A single tryptophan lies among the leucines and lysines that line the binding site studied here on a bacterial methylated-DNA--[protein]-cysteine S-methyltransferase, a DNA repair enzyme. The binder is a 118-residue nanobody. All structures and binding effects described here come from computation, and none has been measured at the bench.

Target sequence: MKTNFKEKIYSLTKLIPRGKVATYGQLAKLAGHPKAARAVGVFMKNNPHAPLVPCHRVVASDGSLTGYSGRGGIDKKRQMLKDEGVSFNKEKVDLSTTSWKV

Starting nanobody: QVQLVESGGGLVQPGGSLRLSCVDSRSTISESFSNWYRQAPGKERELVAALLDSGSTIYADSVKGRFTISRDNAKNTVYLQMRDLKPEDTAVYYCNLLFVYSVKPGPWGQGTQVTVSS

Computed backbone of the complex, before any changes:
Amino acid sequence: MKTNFKEKIYSLTKLIPRGKVATYGQLAKLAGHPKAARAVGVFMKNNPHAPLVPCHRVVASDGSLTGYSGRGGIDKKRQMLKDEGVSFNKEKVDLSTTSWKV
Amino acid sequence: QVQLVESGGGLVQPGGSLRLSCVDSRSTISESFSNWYRQAPGKERELVAALLDSGSTIYADSVKGRFTISRDNAKNTVYLQMRDLKPEDTAVYYCNLLFVYSVKPGPWGQGTQVTVSS
Repeated sequence: MKTNFKEKIYSLTKLIPRGKVATYGQLAKLAGHPKAARAVGVFMKNNPHAPLVPCHRVVASDGSLTGYSGRGGIDKKRQMLKDEGVSFNKEKVDLSTTSWKV
Repeated sequence: QVQLVESGGGLVQPGGSLRLSCVDSRSTISESFSNWYRQAPGKERELVAALLDSGSTIYADSVKGRFTISRDNAKNTVYLQMRDLKPEDTAVYYCNLLFVYSVKPGPWGQGTQVTVSS
């Protein structure tokens, strides 16, 4: 059961549509562990399959970009989201228009 | 060879209903996320509904309250019950399994056409 949590988070991450974002807490809740947002953040940081597992679509609850496991870091993550049509207010994603509504 | 066969599509008037079926010959449906996607002409394939291995459901906002995903593990079948259909629901609908332990999704089938004529 515990050994499936990381893989379940990666599978949920694969469901986030292009042009939408989810938060770490949202994924934790969907995976049945609503208090485990920090663990989700660690899974995203250590994602060995970027961008096939699109961790760039996972952001903080305030829309902040906190890092990207793929090549190019936060700057690449921001560019990928912009290319997907995600709106920003300065350095933060505009969650009101782009959050994955599930 | 793994095959997913979608069926149940057709032509329906706005406000109508259809039930799509997806049969998986591998009998592994209970160990996966069972997903319905759709692709309208000129658009990217988009997730419509997902049924998690826990039994929890995810729906695209555009279909919430109108579509219901379910499965019958004994029949290796995933369903998408569509109600109150609208012209914007017109698309080819595909099912696909996402295994918790796999990076790659399985291959796509032919899909089933749903056409909602205004």

Residues are numbered sequentially along each chain, not by an antibody scheme. The site combines helical target residues, including Glu7, Lys8, Ser11, Leu12, Lys14, Leu15 and Leu30, with loop residues at the N-terminus, around His49 and near the C-terminus. At the start, binder Phe33 and Leu98 rest on target Ser11 and Leu15, binder Ile58 meets target Leu30, Trp100 and Val102, and binder Asp53 forms a salt bridge with target Lys8. Each design is built on and compared with the baseline, the best sequence so far, which is initially the starting nanobody.

The first design combines S54D and Y59V in CDR2 and is predicted to improve binding. Binder Ser54 only grazes target Lys8, whereas Asp54 forms a salt bridge with it. Binder Asp53 gives up its own bridge to that lysine and hydrogen-bonds to the backbone of target Thr3. Position 59 remains marginal, with Val59 just reaching target Val102. The rearranged aspartates plausibly explain the gain, though neither swap is tested alone. Both enter the baseline.

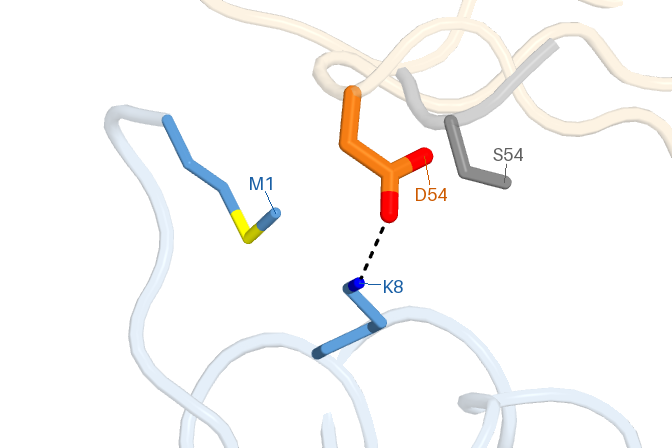
S54D near target Met1 and Lys8, with the old side chain gray, the new one orange and target residues blue. Throughout, dashed lines are the polar contacts of just the one model drawn; only those that persist from model to model count as bonds in the text.

V100T, in CDR3, is predicted to be neutral. Binder Val100 packs against target Glu7, Tyr10 and Ser11 and makes a backbone hydrogen bond to Lys14, while the similarly sized but polar threonine only brushes target Thr3, Ser11 and Lys14. New packing of binder Val103 on target His49 and Leu52 may offset the losses. The baseline is unchanged.

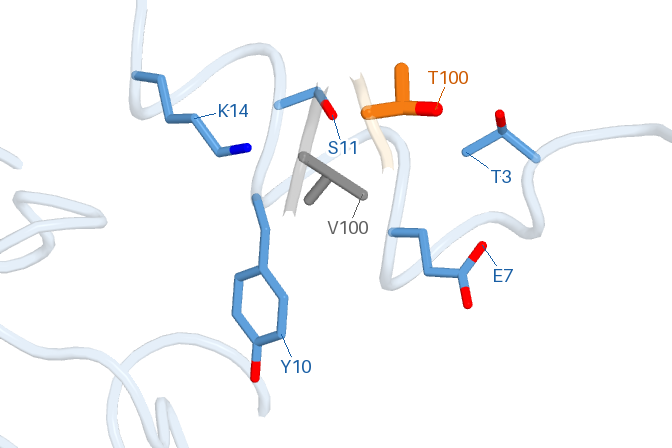
V100T with target Thr3, Glu7, Tyr10, Ser11 and Lys14.

With D53W and V100L together, predicted affinity decreases. Binder Leu100 reproduces the valine's contacts. Trp53 still hydrogen-bonds to target Thr3 but lacks the aspartate's backbone bond and packing there, and binder Phe33 and Ile58 lose contact with target Leu12 and Val102, respectively. The bulky indole is the likelier cause, although the pairing leaves this open. Neither swap is kept.

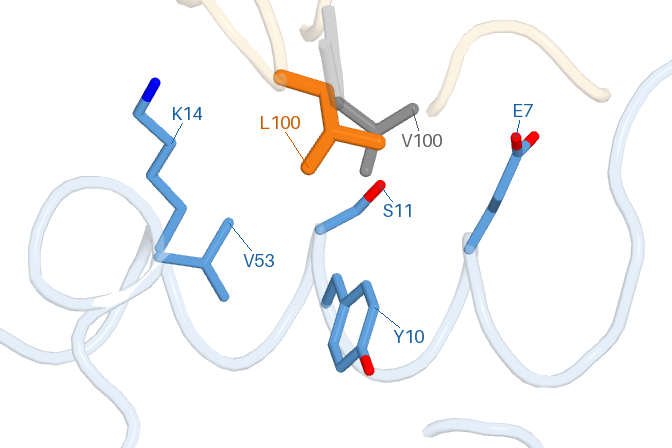
V100L with target Glu7, Tyr10, Ser11, Lys14 and Val53.

D53H alone is predicted to impair binding and is not retained. The histidine makes no stable contact where binder Asp53 hydrogen-bonds to target Thr3, and binder Asp61, in the framework, detaches from target Lys101. A short carboxylate appears better suited than a ring to accepting hydrogen bonds from this N-terminal segment.

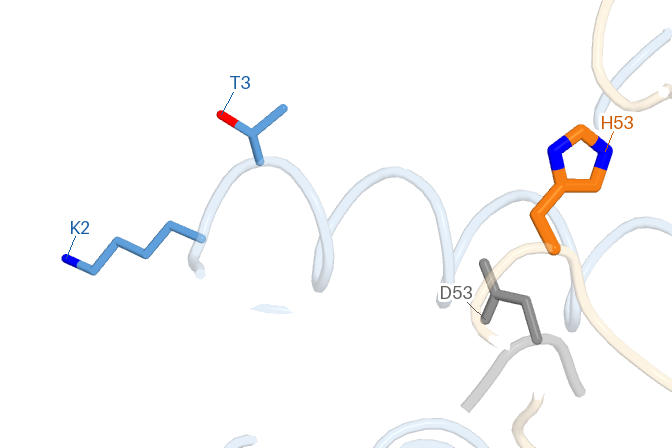
D53H beside target Lys2 and Thr3.

Pairing S102R with V103A in CDR3 leaves predicted affinity about the same. Binder residue 102 bonds to target Lys14 through its backbone, which arginine can do as well as serine, and residue 103 only skims target Leu52 as either valine or alanine. The baseline stands.

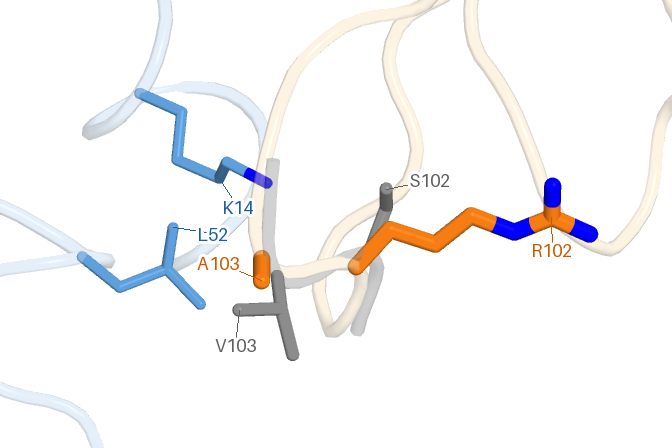
S102R and V103A with target Lys14 and Leu52.

The CDR1 swap E31D is predicted to be neutral. Binder Glu31 has no persistent partner, and the shorter aspartate, carrying the same charge, makes only glancing contact with target Met1. Binder Val103 gains packing on target His49 and Leu52 without evident benefit, and the swap is set aside.

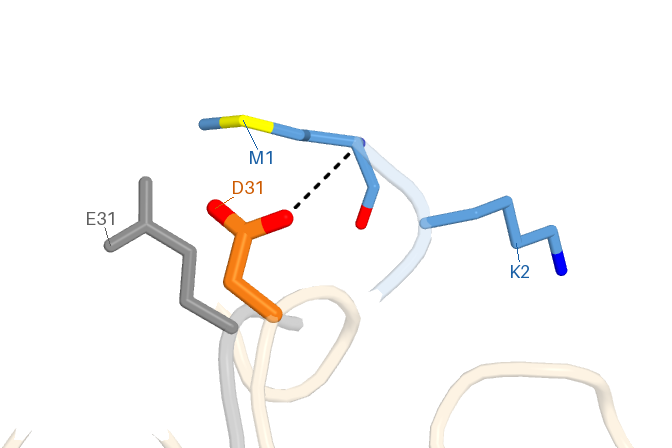
E31D near target Met1 and Lys2.

The design carrying L98R in CDR3 is predicted to bind far more weakly. Binder Leu98 lies against target Ser11, Lys14 and Leu15. Arginine gives up that packing and brings a positive charge close to target Lys14, while binder Ile58 loses target Leu12. Repulsion and the loss of a nonpolar contact probably act together, and leucine stays.

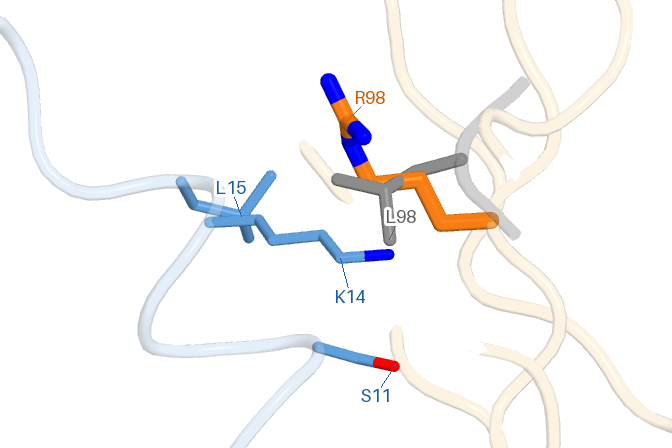
L98R with target Ser11, Lys14 and Leu15.

D53E with L98F is predicted to be deleterious. Binder Glu53 touches target Thr3 but forms no hydrogen bond to it, suggesting that length matters here as well as charge. Binder Phe98 keeps target Lys14 and Leu15 but loses Ser11, as does binder Val100. Either swap could be responsible, and both are dropped.

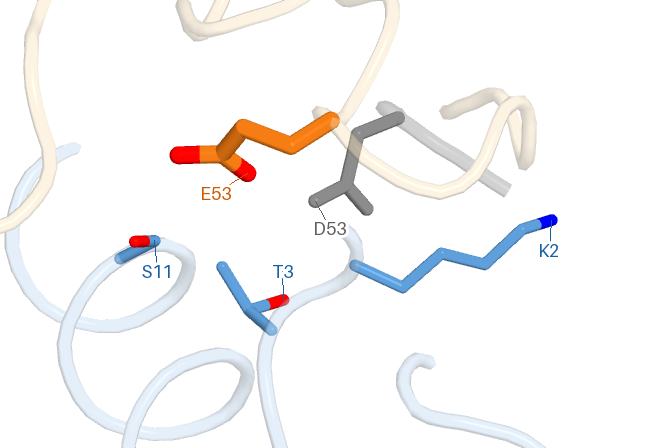
D53E with target Lys2, Thr3 and Ser11.

For E31N, predicted affinity increases. Neither glutamate nor asparagine at binder position 31 holds a steady contact, so direct interactions do not explain the result. Elsewhere, binder Val100 gains packing on target Thr3 and binder Val103 on target His49 and Leu52, while backbone hydrogen bonds from binder Asp53 to target Thr3 and from binder Val100 to target Lys14 disappear. Because aspartate gives no gain here, removing the negative charge may be what counts. E31N joins the baseline.

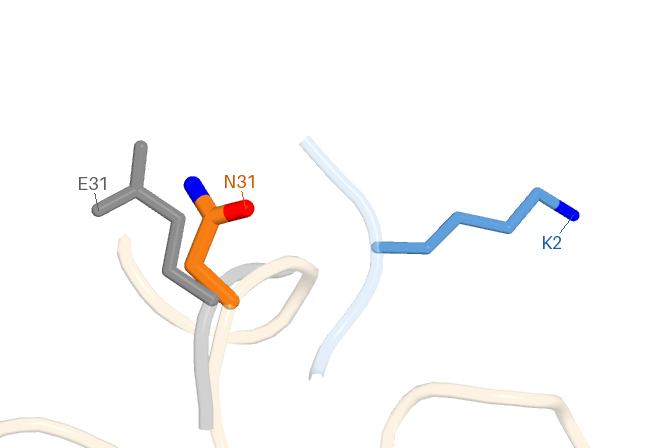
E31N near target Lys2.

Combining D54S and Y101T is predicted to impair binding severely. Returning binder position 54 to serine removes the salt bridge with target Lys8, and Thr101 cannot maintain the tyrosine's packing on target Glu7. The backbone hydrogen bond from binder Phe99 to target Lys14 also goes. Both CDR2 and CDR3 thus lose a hold on the same helix, and the design is discarded.

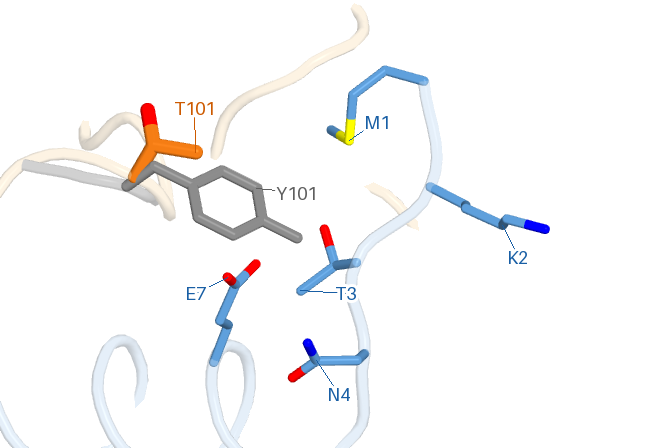
Y101T with target Met1, Lys2, Thr3, Asn4 and Glu7.

S56W with Y101H produces a large decrease in predicted affinity. In CDR2, binder Ser56 scarcely reaches target Lys8, whereas Trp56 packs on target Lys8, Leu30, Ala31 and Gly32 and hydrogen-bonds to the Leu30 backbone. However, binder His101 loses target Glu7, binder Leu98 leaves target Leu15, and binder Phe99 no longer bonds to target Lys14. Added contact in CDR2 apparently does not make up for a loosened CDR3. Neither swap is adopted.

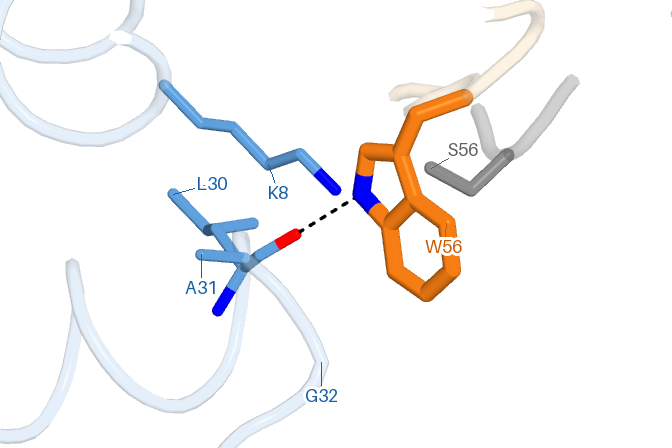
S56W with target Lys8, Leu30, Ala31 and Gly32.

The CDR2 pair A50F and I58L is predicted to be strongly deleterious. In the baseline, binder Ala50 sits just within reach of target Leu15, and binder Ile58 packs on target Leu30 and Val102. The altered nanobody cannot be placed reliably on the target, so its contacts cannot be interpreted. Crowding by phenylalanine is possible, as is a poorer fit of leucine. The baseline is retained.

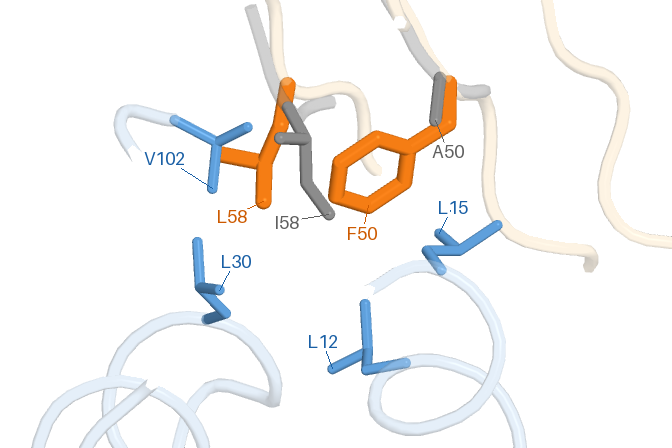
I58L and A50F with target Leu12, Leu15, Leu30 and Val102.

On its own, S102R is predicted to impair binding. Binder residue 102 keeps its backbone hydrogen bond to target Lys14, but binder Phe99 loses its bond to the same residue. The earlier neutral design also carried V103A and lacked E31N, so the effect may depend on context, and the contacts do not show how. Serine stays.

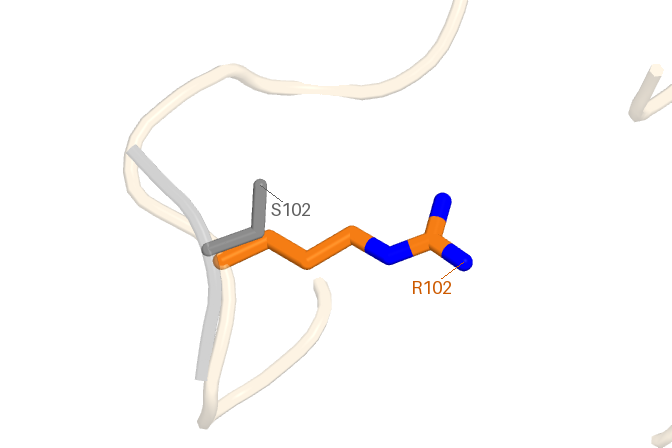
S102R, with no target residue close enough to be drawn.

Y101T alone is predicted to weaken binding and is not carried forward. Binder Tyr101 packs on target Glu7, whereas threonine, like histidine before it, has no lasting contact, which suggests that the longer aromatic side chain is needed to reach. The decrease is smaller than with D54S added, supporting a separate contribution from the salt bridge to target Lys8.

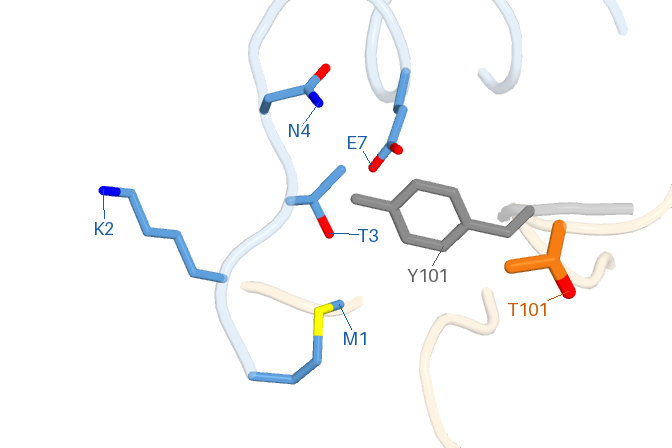
Y101T alongside target Met1, Lys2, Thr3, Asn4 and Glu7.

With D54Y and L98F, the nanobody is predicted to bind much more weakly. Binder Tyr54 trades the salt bridge to target Lys8 for a faint contact with Glu7, and binder Phe98 packs only on target Lys14. The whole pose shifts, separating binder Phe33 from target Leu12 and binder Ile58 from target Leu30 and Val102. The lost charge pair and the added bulk may both contribute, and both swaps are rejected.

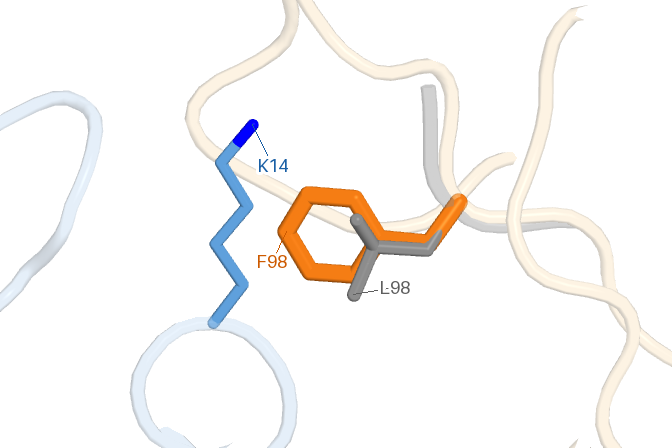
L98F near target Lys14, with the old binder laid onto the new pose.

D53L is predicted to be highly deleterious. Leucine resembles aspartate in shape but cannot accept a hydrogen bond from target Thr3, and it makes only slight contact with that residue and Met1. Binder Asp61 also loses its backbone bond to target Lys101, binder Leu98 leaves target Ser11, and binder Val100 leaves target Glu7. Asp53 may therefore help to position the wider interface, and it is kept.

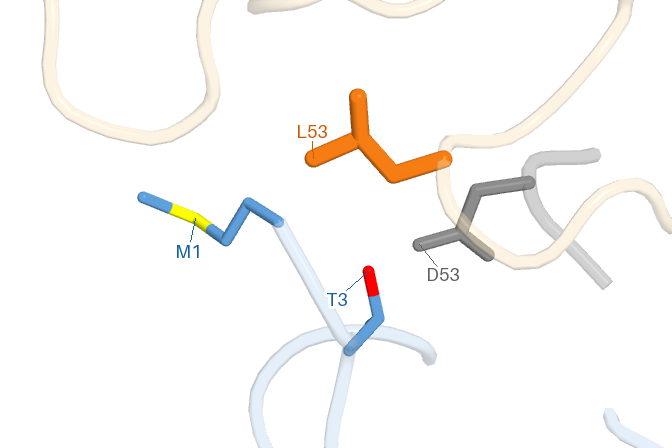
D53L beside target Met1 and Thr3.

V100T, now in the presence of E31N, is predicted to be beneficial. In this baseline, binder Val100 packs on target Thr3 and Glu7. Threonine loses the Glu7 contact but keeps the packing on Thr3 and adds a hydrogen bond to it. The same swap is neutral with binder Glu31, where that bond does not form, so E31N may bring CDR3 into a position where the hydroxyl is useful. V100T enters the baseline.

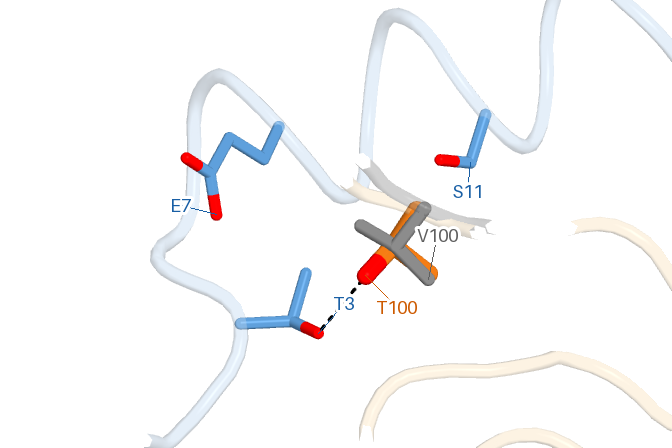
V100T with target Thr3, Glu7 and Ser11.

The best design overall carries E31N, S54D, Y59V and V100T. It is predicted to bind far more tightly than the starting nanobody, and its interface is modelled with confidence. In this complex, binder Asn31 also hydrogen-bonds to the backbone of target Met1.

Final nanobody: QVQLVESGGGLVQPGGSLRLSCVDSRSTISNSFSNWYRQAPGKERELVAALLDDGSTIVADSVKGRFTISRDNAKNTVYLQMRDLKPEDTAVYYCNLLFTYSVKPGPWGQGTQVTVSS

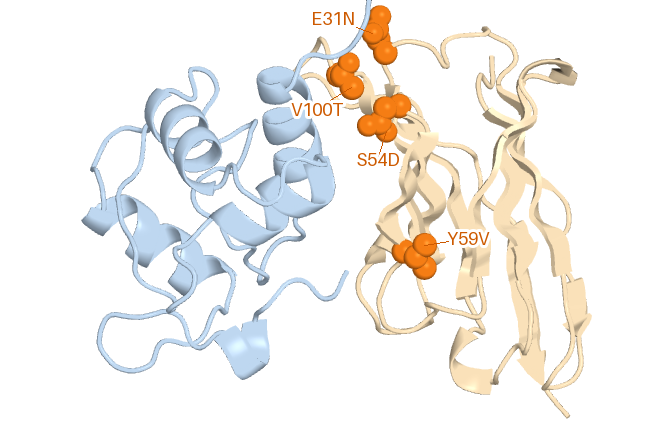
The final complex, with the target pale blue, the binder pale orange and side chains that differ from the start shown as orange spheres.

For this target, the predictions favor a nonpolar core bordered by short polar side chains. Binder Phe33 and Leu98 cover the helical surface formed by target Ser11, Leu12, Lys14 and Leu15, and binder Ile58 covers target Leu30 and Val102. At the border, the preferred binder residues are aspartate at 54 to pair with target Lys8, aspartate at 53 and threonine at 100 to hydrogen-bond with target Thr3, and neutral asparagine at 31 near the target's N-terminus. Tyrosine is favored at binder position 101, although its packing on target Glu7 is not among the final design's contacts. Backbone hydrogen bonds complete the interface, from binder Phe99 and Ser102 to target Lys14 and from binder Asp61 to target Lys101.

The predictions disfavor positive charge at binder position 98, beside target Lys14, as well as every tested replacement of binder Asp53, loss of the acid at 54 and smaller residues at 101. Arginine at binder position 102 offers no predicted gain. Designs that add aromatic bulk at binder position 50, 56 or 98 also fare worse, though always with a second swap that may share the blame.